# Designing a nanobody against a DUF4325 protein

The target is a DUF4325 domain-containing protein from Lactobacillaceae.

Target sequence: MTSVILVKDIINDSFSPIGGHQLGKEVVTLLKNKKESIVLNFDSIAPFTTLFFNAMFKDISANYNLHELNRIIKVESLGEVDKDTYYRSLNNATEKQEKDKDANK

Starting nanobody, numbered sequentially along the chain: QVQLVESGGGLVQPRGSLRLSCAASGFTSGIIAMSWYRQAPGKEREMVSTIIIRNDKTNYSDSVKGRFTISRDNAKNTVYLHMNSLKPEDTAVYYCNAVMDDRMPWGQGTQVTVSS

Modelled complex:
């Protein structure tokens, strides 16, 4: 079952950690409800920042494996610069999550 | 680094008006957006208004739409909050921030008090 989030309806801004946490919390809620597919639709909203996406992924990574999310979360309507920021932030957060797991061994 | 200094707060009667200023200095060319937030006693800090620097697109919280206006003076690196039709519930410390890609510096805040 696919859940579509129209991001502009969830966040108050696209560039601050506050907006990032708003989106991250919504994604966490959907994951808790065992949604199999999530589409993040970024139509009509820009620009985004590393601050925004880092905050979003911090919320998600607290309870979920980011490596697995690439198959669950699809991104739509994000411009190339903002898409680069999204995936760079995802990759960095994934690496941090892996390091934190290793440090706790 | 960017430094932000708010000014213009004070005591004002209900239905009155006030203009807040936020002057940015330091490395300002990386600023993506500037915003006003406020924090009333016992409440969390909440967004009031934002302006995106590249195109002057503005956004407002529902509680202030139609009463407050954000604007900026690009030549002075200054952002303003024009507050009209003030209500007691607008009483708060008002903070300015600037958003950069990887950081969001804050000013120290300016007190606005609306009382009869």
């Amino acid at each position: 079952m696919t859940s579509v989030i129209l991001v502009k309806d969830i966040i108050n801004d696209s560039f601050s950690p506050i907006g990032g946490h708003q989106l991250g919390k919504e994604v966490v809620t959907l994951l808790k409800n065992k949604k199999e597919s999530i589409v993040l639709n970024f139509d009509s909203i820009a620009p985004f920042t590393t601050l925004f996406f880092n905050a979003m992924f911090k919320d998600i990574s607290a309870n979920y494996n980011l490596h697995e999310l690439n198959r669950i979360i699809k991104v739509e309507s994000l411009g190339e610069v903002d898409k680069d920021t999204y995936y760079r932030s995802l990759n960095n957060a994934t690496e941090k999550q892996e390091k934190d797991k290793d440090a706790n061994k | 680094q960017v430094q932000l200094v708010e000014s213009g707060g004070g005591l004002v009667q209900p239905r009155g008006s006030l203009r807040l200023s936020c002057a940015a200095s330091g490395f300002t060319s990386g600023i993506i957006a500037m915003s006003w937030y406020r924090q009333a006693p016992g409440k969390e800090r909440e967004m009031v208004s934002t302006i995106i620097i590249r195109n002057d697109k503005t956004n407002y919280s529902d509680s202030v739409k139609g009463r407050f206006t954000i604007s900026r003076d690009n030549a002075k690196n200054t952002v303003y909050l024009h507050m009209n039709s003030l209500k007691p519930e607008d009483t708060a410390v008002y903070y300015c921030n600037a958003v950069m890609d990887d950081r969001m510096p804050w000013g120290q805040g300016t007190q606005v008090t609306v009382s009869s």

Every structure and effect described here comes from computational prediction, and none has been measured.

## Around the target's Phe15, Pro17 and Pro47

Does Val99→Gln raise, lower or preserve binding to the target? It lowers predicted binding sharply compared with the reference, the best design so far, which here is the starting nanobody. Val99, in the binder's CDR3 loop, rests against the target's Phe15. With glutamine, the model cannot place the binder reliably. A longer, polar side chain is probably a poor partner for that aromatic ring.

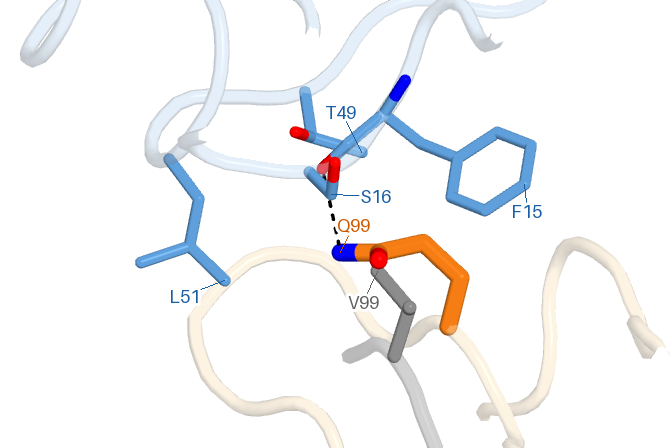
Val99→Gln near the target's Phe15, Ser16, Thr49 and Leu51, with the old side chain in gray, the new one in orange and target residues in blue. Only one of the repeated predictions is pictured each time, with dashes for its possible hydrogen bonds; the discussion ignores those that don't recur across predictions.

How would Met104→Leu change the binder's engagement with the target? It weakens the predicted engagement. Met104, also in CDR3, lies against the target's Pro17, and the leucine mutant has no dependable bound structure. Both residues are hydrophobic, so the difference may be shape: methionine is slender and flexible, while leucine is branched and has less reach.

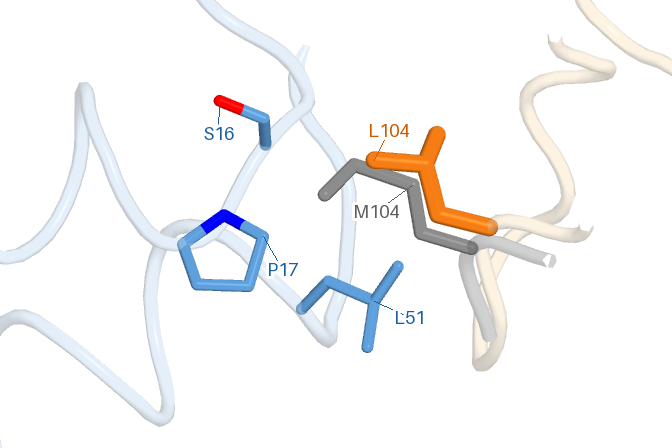
Met104→Leu beside the target's Ser16, Pro17 and Leu51.

What would you expect from Lys57→Arg? Expect weaker binding, according to the model. The binder's Lys57, in CDR2, only grazes the target's Ser44, and arginine keeps its positive charge. Yet the mutant's placement becomes uncertain, which so faint a contact does not explain.

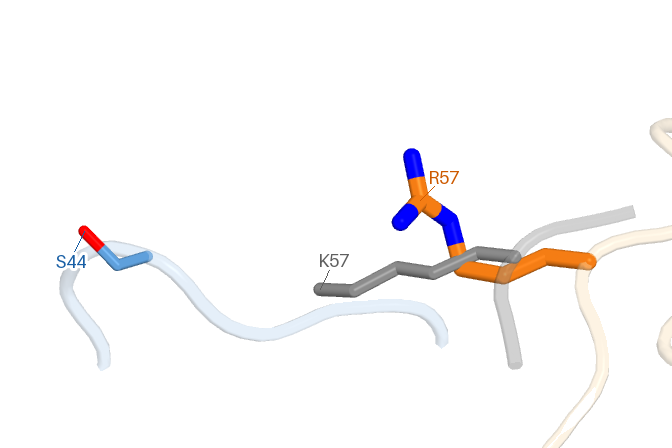
Lys57→Arg near the target's Ser44.

Does binding rise, fall or hold with Ile32→His? It falls steeply in the prediction. Ile32, in the binder's CDR1, sits against the target's Pro47, a natural pairing of two nonpolar side chains. Histidine offers a flat, polar ring instead, and no convincing complex emerges, perhaps because that hydrophobic fit is lost.

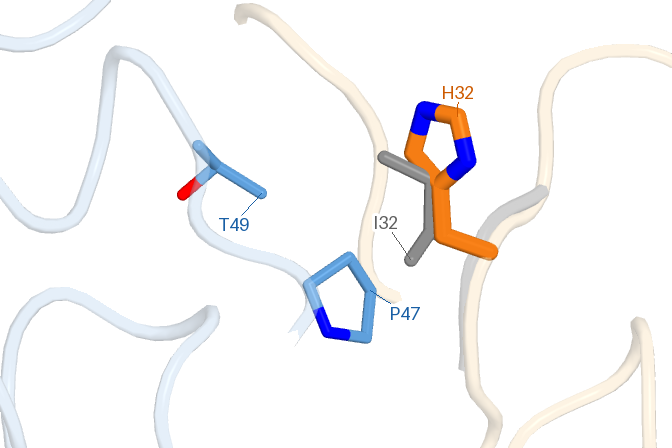
Ile32→His, laid onto the earlier design's pose, with the target's Pro47 and Thr49.

What does Val99→Ile do to engagement? The modelled engagement weakens, though less than with glutamine. Isoleucine keeps valine's nonpolar, branched character and adds just one carbon, but even this leaves the binding mode unresolved. Together, the two mutants suggest that the space beside the target's Phe15 calls for a side chain both hydrophobic and compact.

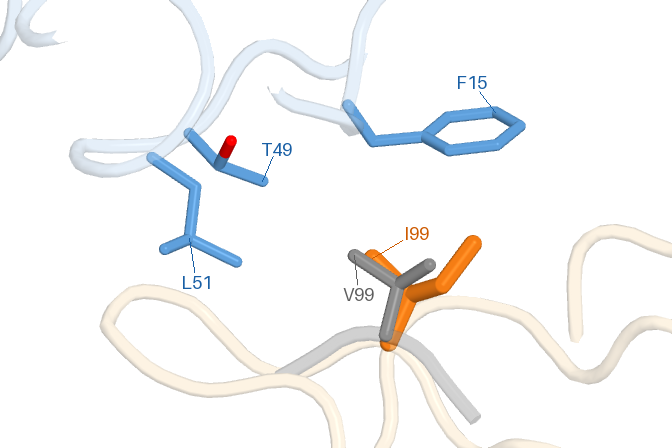
Val99→Ile among the target's Phe15, Thr49 and Leu51.

## CDR3 beside the target's Leu51

What should we expect if Asp102→Ser is applied to the binder? Expect weaker binding in the model. Asp102, in CDR3, just brushes the target's Leu51, and serine makes similarly light contact with both Leu51 and the target's Thr50. These contacts say little about the decline. The lost negative charge may matter, or aspartate may help shape the loop.

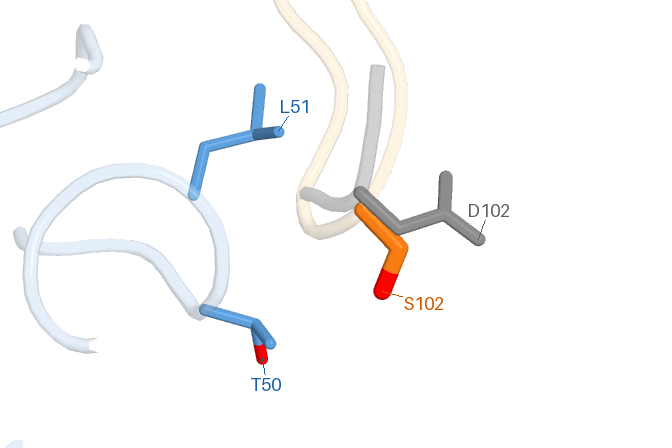
Asp102→Ser next to the target's Thr50 and Leu51.

Does Asp102→His raise, lower or preserve binding? It lowers it, by the prediction. Histidine trades the aspartate's glancing touch on the target's Leu51 for real packing against the target's Thr50, yet the design fares worse. Since both a smaller and a larger replacement lose out, aspartate's charge or its influence on the loop may be worth more than added contact.

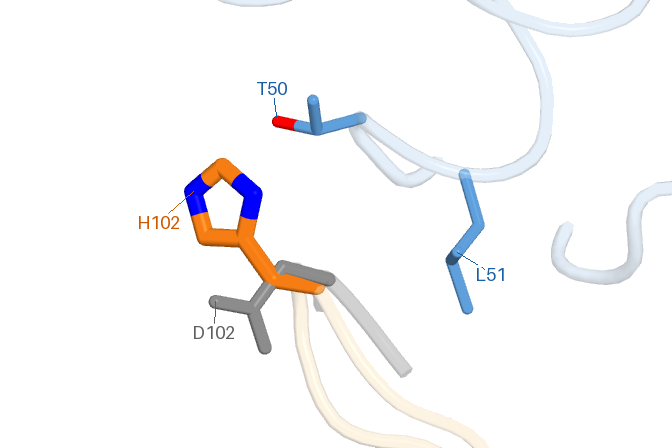
Asp102→His with the target's Thr50 and Leu51.

## Where CDR1 and CDR3 meet the target

How would Ala33→Trp alter engagement with the target? It greatly weakens the computed engagement. The methyl group of Ala33, in the binder's CDR1, is tucked against the target's Phe15. Tryptophan is the largest side chain available, and the model finds no trustworthy arrangement with it. There is probably too little room for it here.

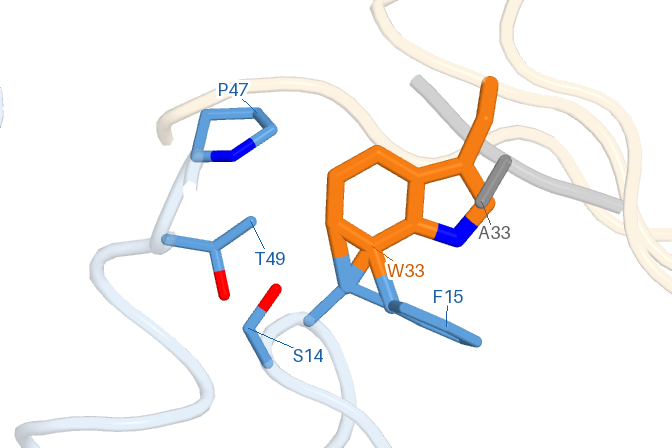
Ala33→Trp near the target's Ser14, Phe15, Pro47 and Thr49.

What would you expect of Ile32→Gln? Expect much weaker predicted binding. Glutamine is more flexible than histidine, but it too replaces the binder's hydrocarbon contact on the target's Pro47 with something polar, and it too leaves the complex poorly defined. Both results point to a need for a nonpolar partner for this proline.

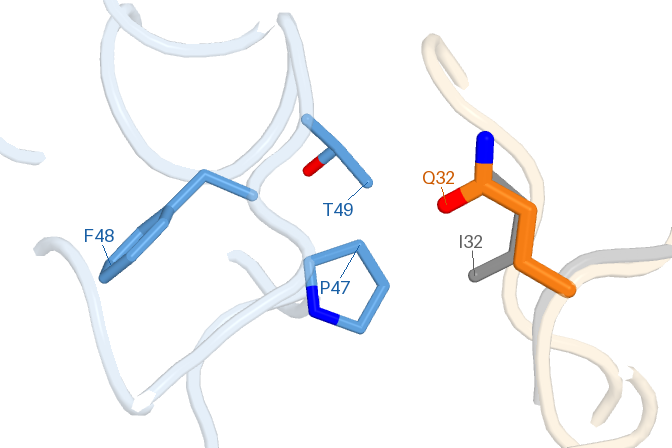
Ile32→Gln, laid onto the earlier design's pose, with the target's Pro47, Phe48 and Thr49.

Is binding raised, lowered or preserved by Asp101→Ser? It is predicted to drop a long way. The backbone of the binder's Asp101, in CDR3, hydrogen-bonds to the backbone of the target's Thr50 and Leu51. Its side chain also bonds to both the backbone and side chain of that threonine, and packs against it. With serine, the model loses confidence in the complex. A short, neutral hydroxyl presumably cannot stand in for the carboxylate.

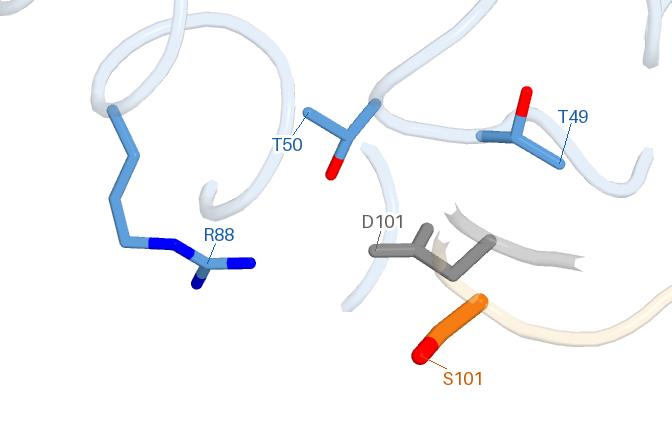
Asp101→Ser near the target's Thr49, Thr50 and Arg88.

How does engagement respond to Asp101→Met? It weakens severely in the model. Methionine has the length that serine lacks, but it is uncharged and a poor hydrogen-bond partner for the target's Thr50. Again no reliable bound structure appears. In principle the backbone bonds are open to either replacement, so the aspartate side chain itself seems to be what matters.

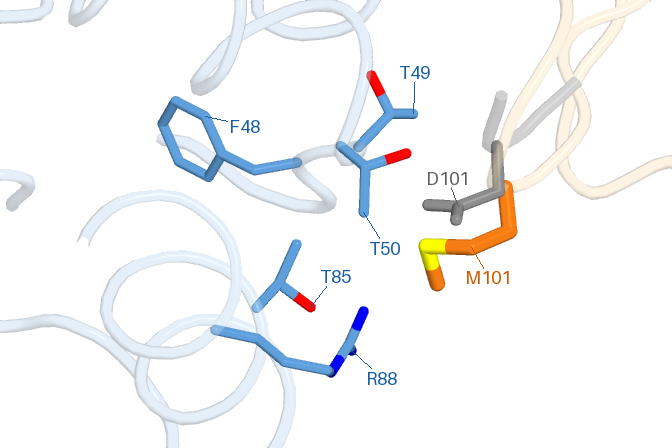
Asp101→Met among the target's Phe48, Thr49, Thr50, Thr85 and Arg88.

What would you anticipate from Ala33→Gly? Expect far weaker binding, going by the prediction. Glycine removes the binder's methyl group from the target's Phe15 and makes the backbone more flexible, and the binder's position becomes uncertain. With tryptophan also faring badly, this site appears to need a small side chain that fills the gap without crowding it.

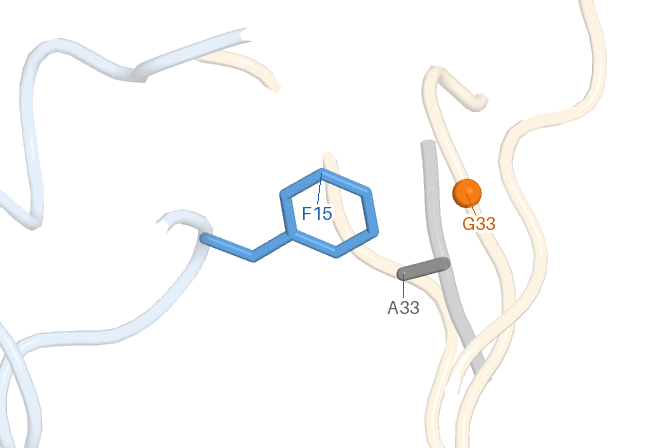
Ala33→Gly beside the target's Phe15.

## Facing the target's Asn12 to Phe15 loop

Does Asn59→Phe increase, decrease or maintain binding? It decreases predicted binding. Asn59, in the binder's CDR2, forms a hydrogen bond to the backbone of the target's Asn12. Phenylalanine's side chain cannot make that bond, and the mutant has no well-supported placement. The lost bond or the bulk of the ring could be responsible.

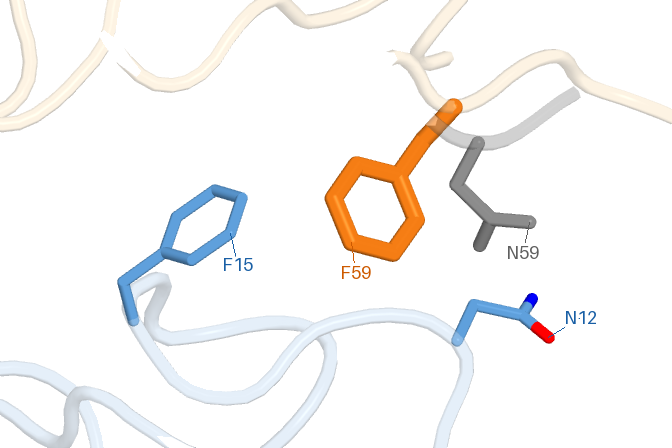
Asn59→Phe near the target's Asn12 and Phe15.

How would Thr50→Phe in the binder change its engagement with the target? It strengthens the predicted engagement by a wide margin. This threonine belongs to CDR2 and lies against the target's Phe15. Phenylalanine keeps that contact and extends the packing to the target's Asp13. The larger, nonpolar ring likely fills space that threonine leaves open and gives Phe15 an aromatic partner. This mutant becomes the reference.

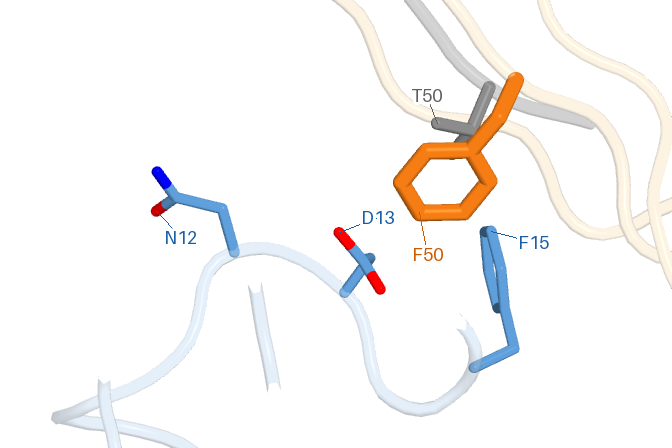
The binder's Thr50→Phe with the target's Asn12, Asp13 and Phe15.

What would you expect if Ser35→Tyr were added to the new reference? Expect a large loss of predicted binding. Ser35, in the binder's CDR1, is only just in reach of the target's Phe15, and with tyrosine the model no longer settles on a credible complex. Ala33, Phe50 and Val99 of the binder already surround that ring, so another aromatic side chain probably overcrowds it. A light contact need not mean there is room to grow.

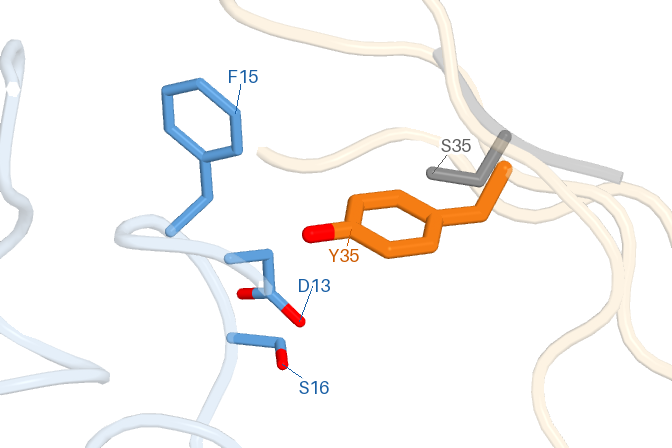
Ser35→Tyr near the target's Asp13, Phe15 and Ser16.

## CDR3 along the target's Thr49 to Leu51

Does Met100→Phe raise, lower or preserve binding? It raises predicted binding. Met100, in the binder's CDR3, only skims the target's Thr49 and Leu51, and phenylalanine does the same, so the contacts do not account for the gain. One possibility is that the stiffer side chain steadies the loop between Val99 and Asp101. The reference now carries Thr50→Phe + Met100→Phe.

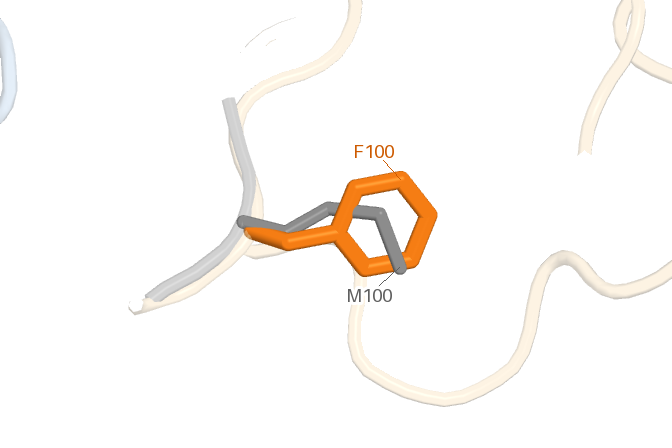
Met100→Phe, with no target residue close enough to be drawn.

How would Asp101→Asn affect the binder's engagement? It weakens the modelled engagement drastically. Asparagine is nearly the same shape as aspartate and keeps the hydrogen bonds to the target's Thr50 and Leu51. However, it no longer packs against that threonine, and the binder's Met104 loses its contact with the target's Pro17.

Serine, methionine and asparagine all lack the negative charge, which suggests that charge is central here. The target's Thr50 and Leu51 sit at the start of a helix, where exposed backbone NH groups suit a carboxylate. A neutral amide may form similar bonds there while holding the loop less firmly.

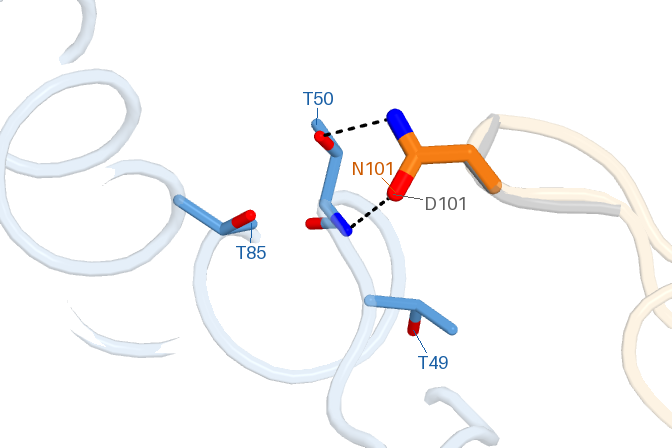
Asp101→Asn beside the target's Thr49, Thr50 and Thr85.

## The whole interface

The best design overall carries Thr50→Phe + Met100→Phe. It is predicted to bind far better than the starting nanobody, and its interface is modelled with confidence.

Final sequence: QVQLVESGGGLVQPRGSLRLSCAASGFTSGIIAMSWYRQAPGKEREMVSFIIIRNDKTNYSDSVKGRFTISRDNAKNTVYLHMNSLKPEDTAVYYCNAVFDDRMPWGQGTQVTVSS

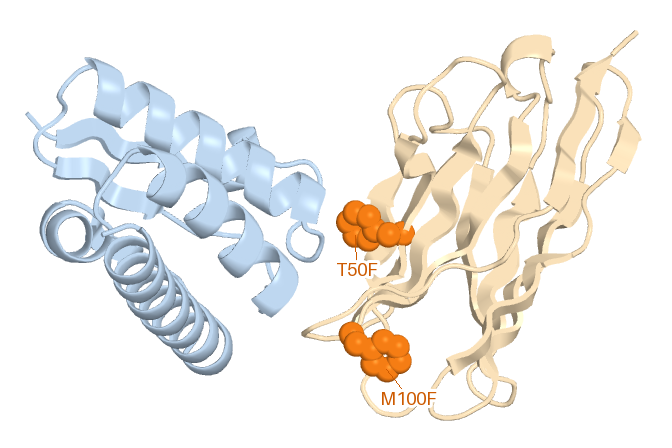
The whole final complex, with the target in pale blue, the binder in pale orange and the side chains that differ from the start as orange spheres.

Some unchanged residues have different contacts in this design. The binder's framework residue Met47 now packs against the target's Asp13, and Met104 meets the target's Ser16 as well as Pro17. The starting contacts from the binder's Tyr37 to the target's Ile18, and from Asn59 to the target's Asn12, no longer appear.

The predictions favor a close-fitting hydrophobic pocket around the target's Phe15, built from the binder's Ala33, Phe50, Ile52 and Val99. Position 50 benefits from an aromatic ring, while 33 does best with alanine and 99 with compact valine. The target's prolines take nonpolar partners too, with Ile32 and Ile52 on Pro47 and a flexible Met104 on Pro17. The polar anchor is the binder's Asp101, whose carboxylate meets the helix beginning at the target's Thr50. Next to it, phenylalanine is preferred at binder position 100 and aspartate at 102, although neither makes much direct contact.

The same predictions argue against polar side chains at binder positions 32 and 99, large rings at 33, 35 and 59, and glycine at 33. They also caution against seemingly mild swaps: isoleucine at 99, leucine at 104, arginine at 57 and, above all, asparagine in place of the charged Asp101.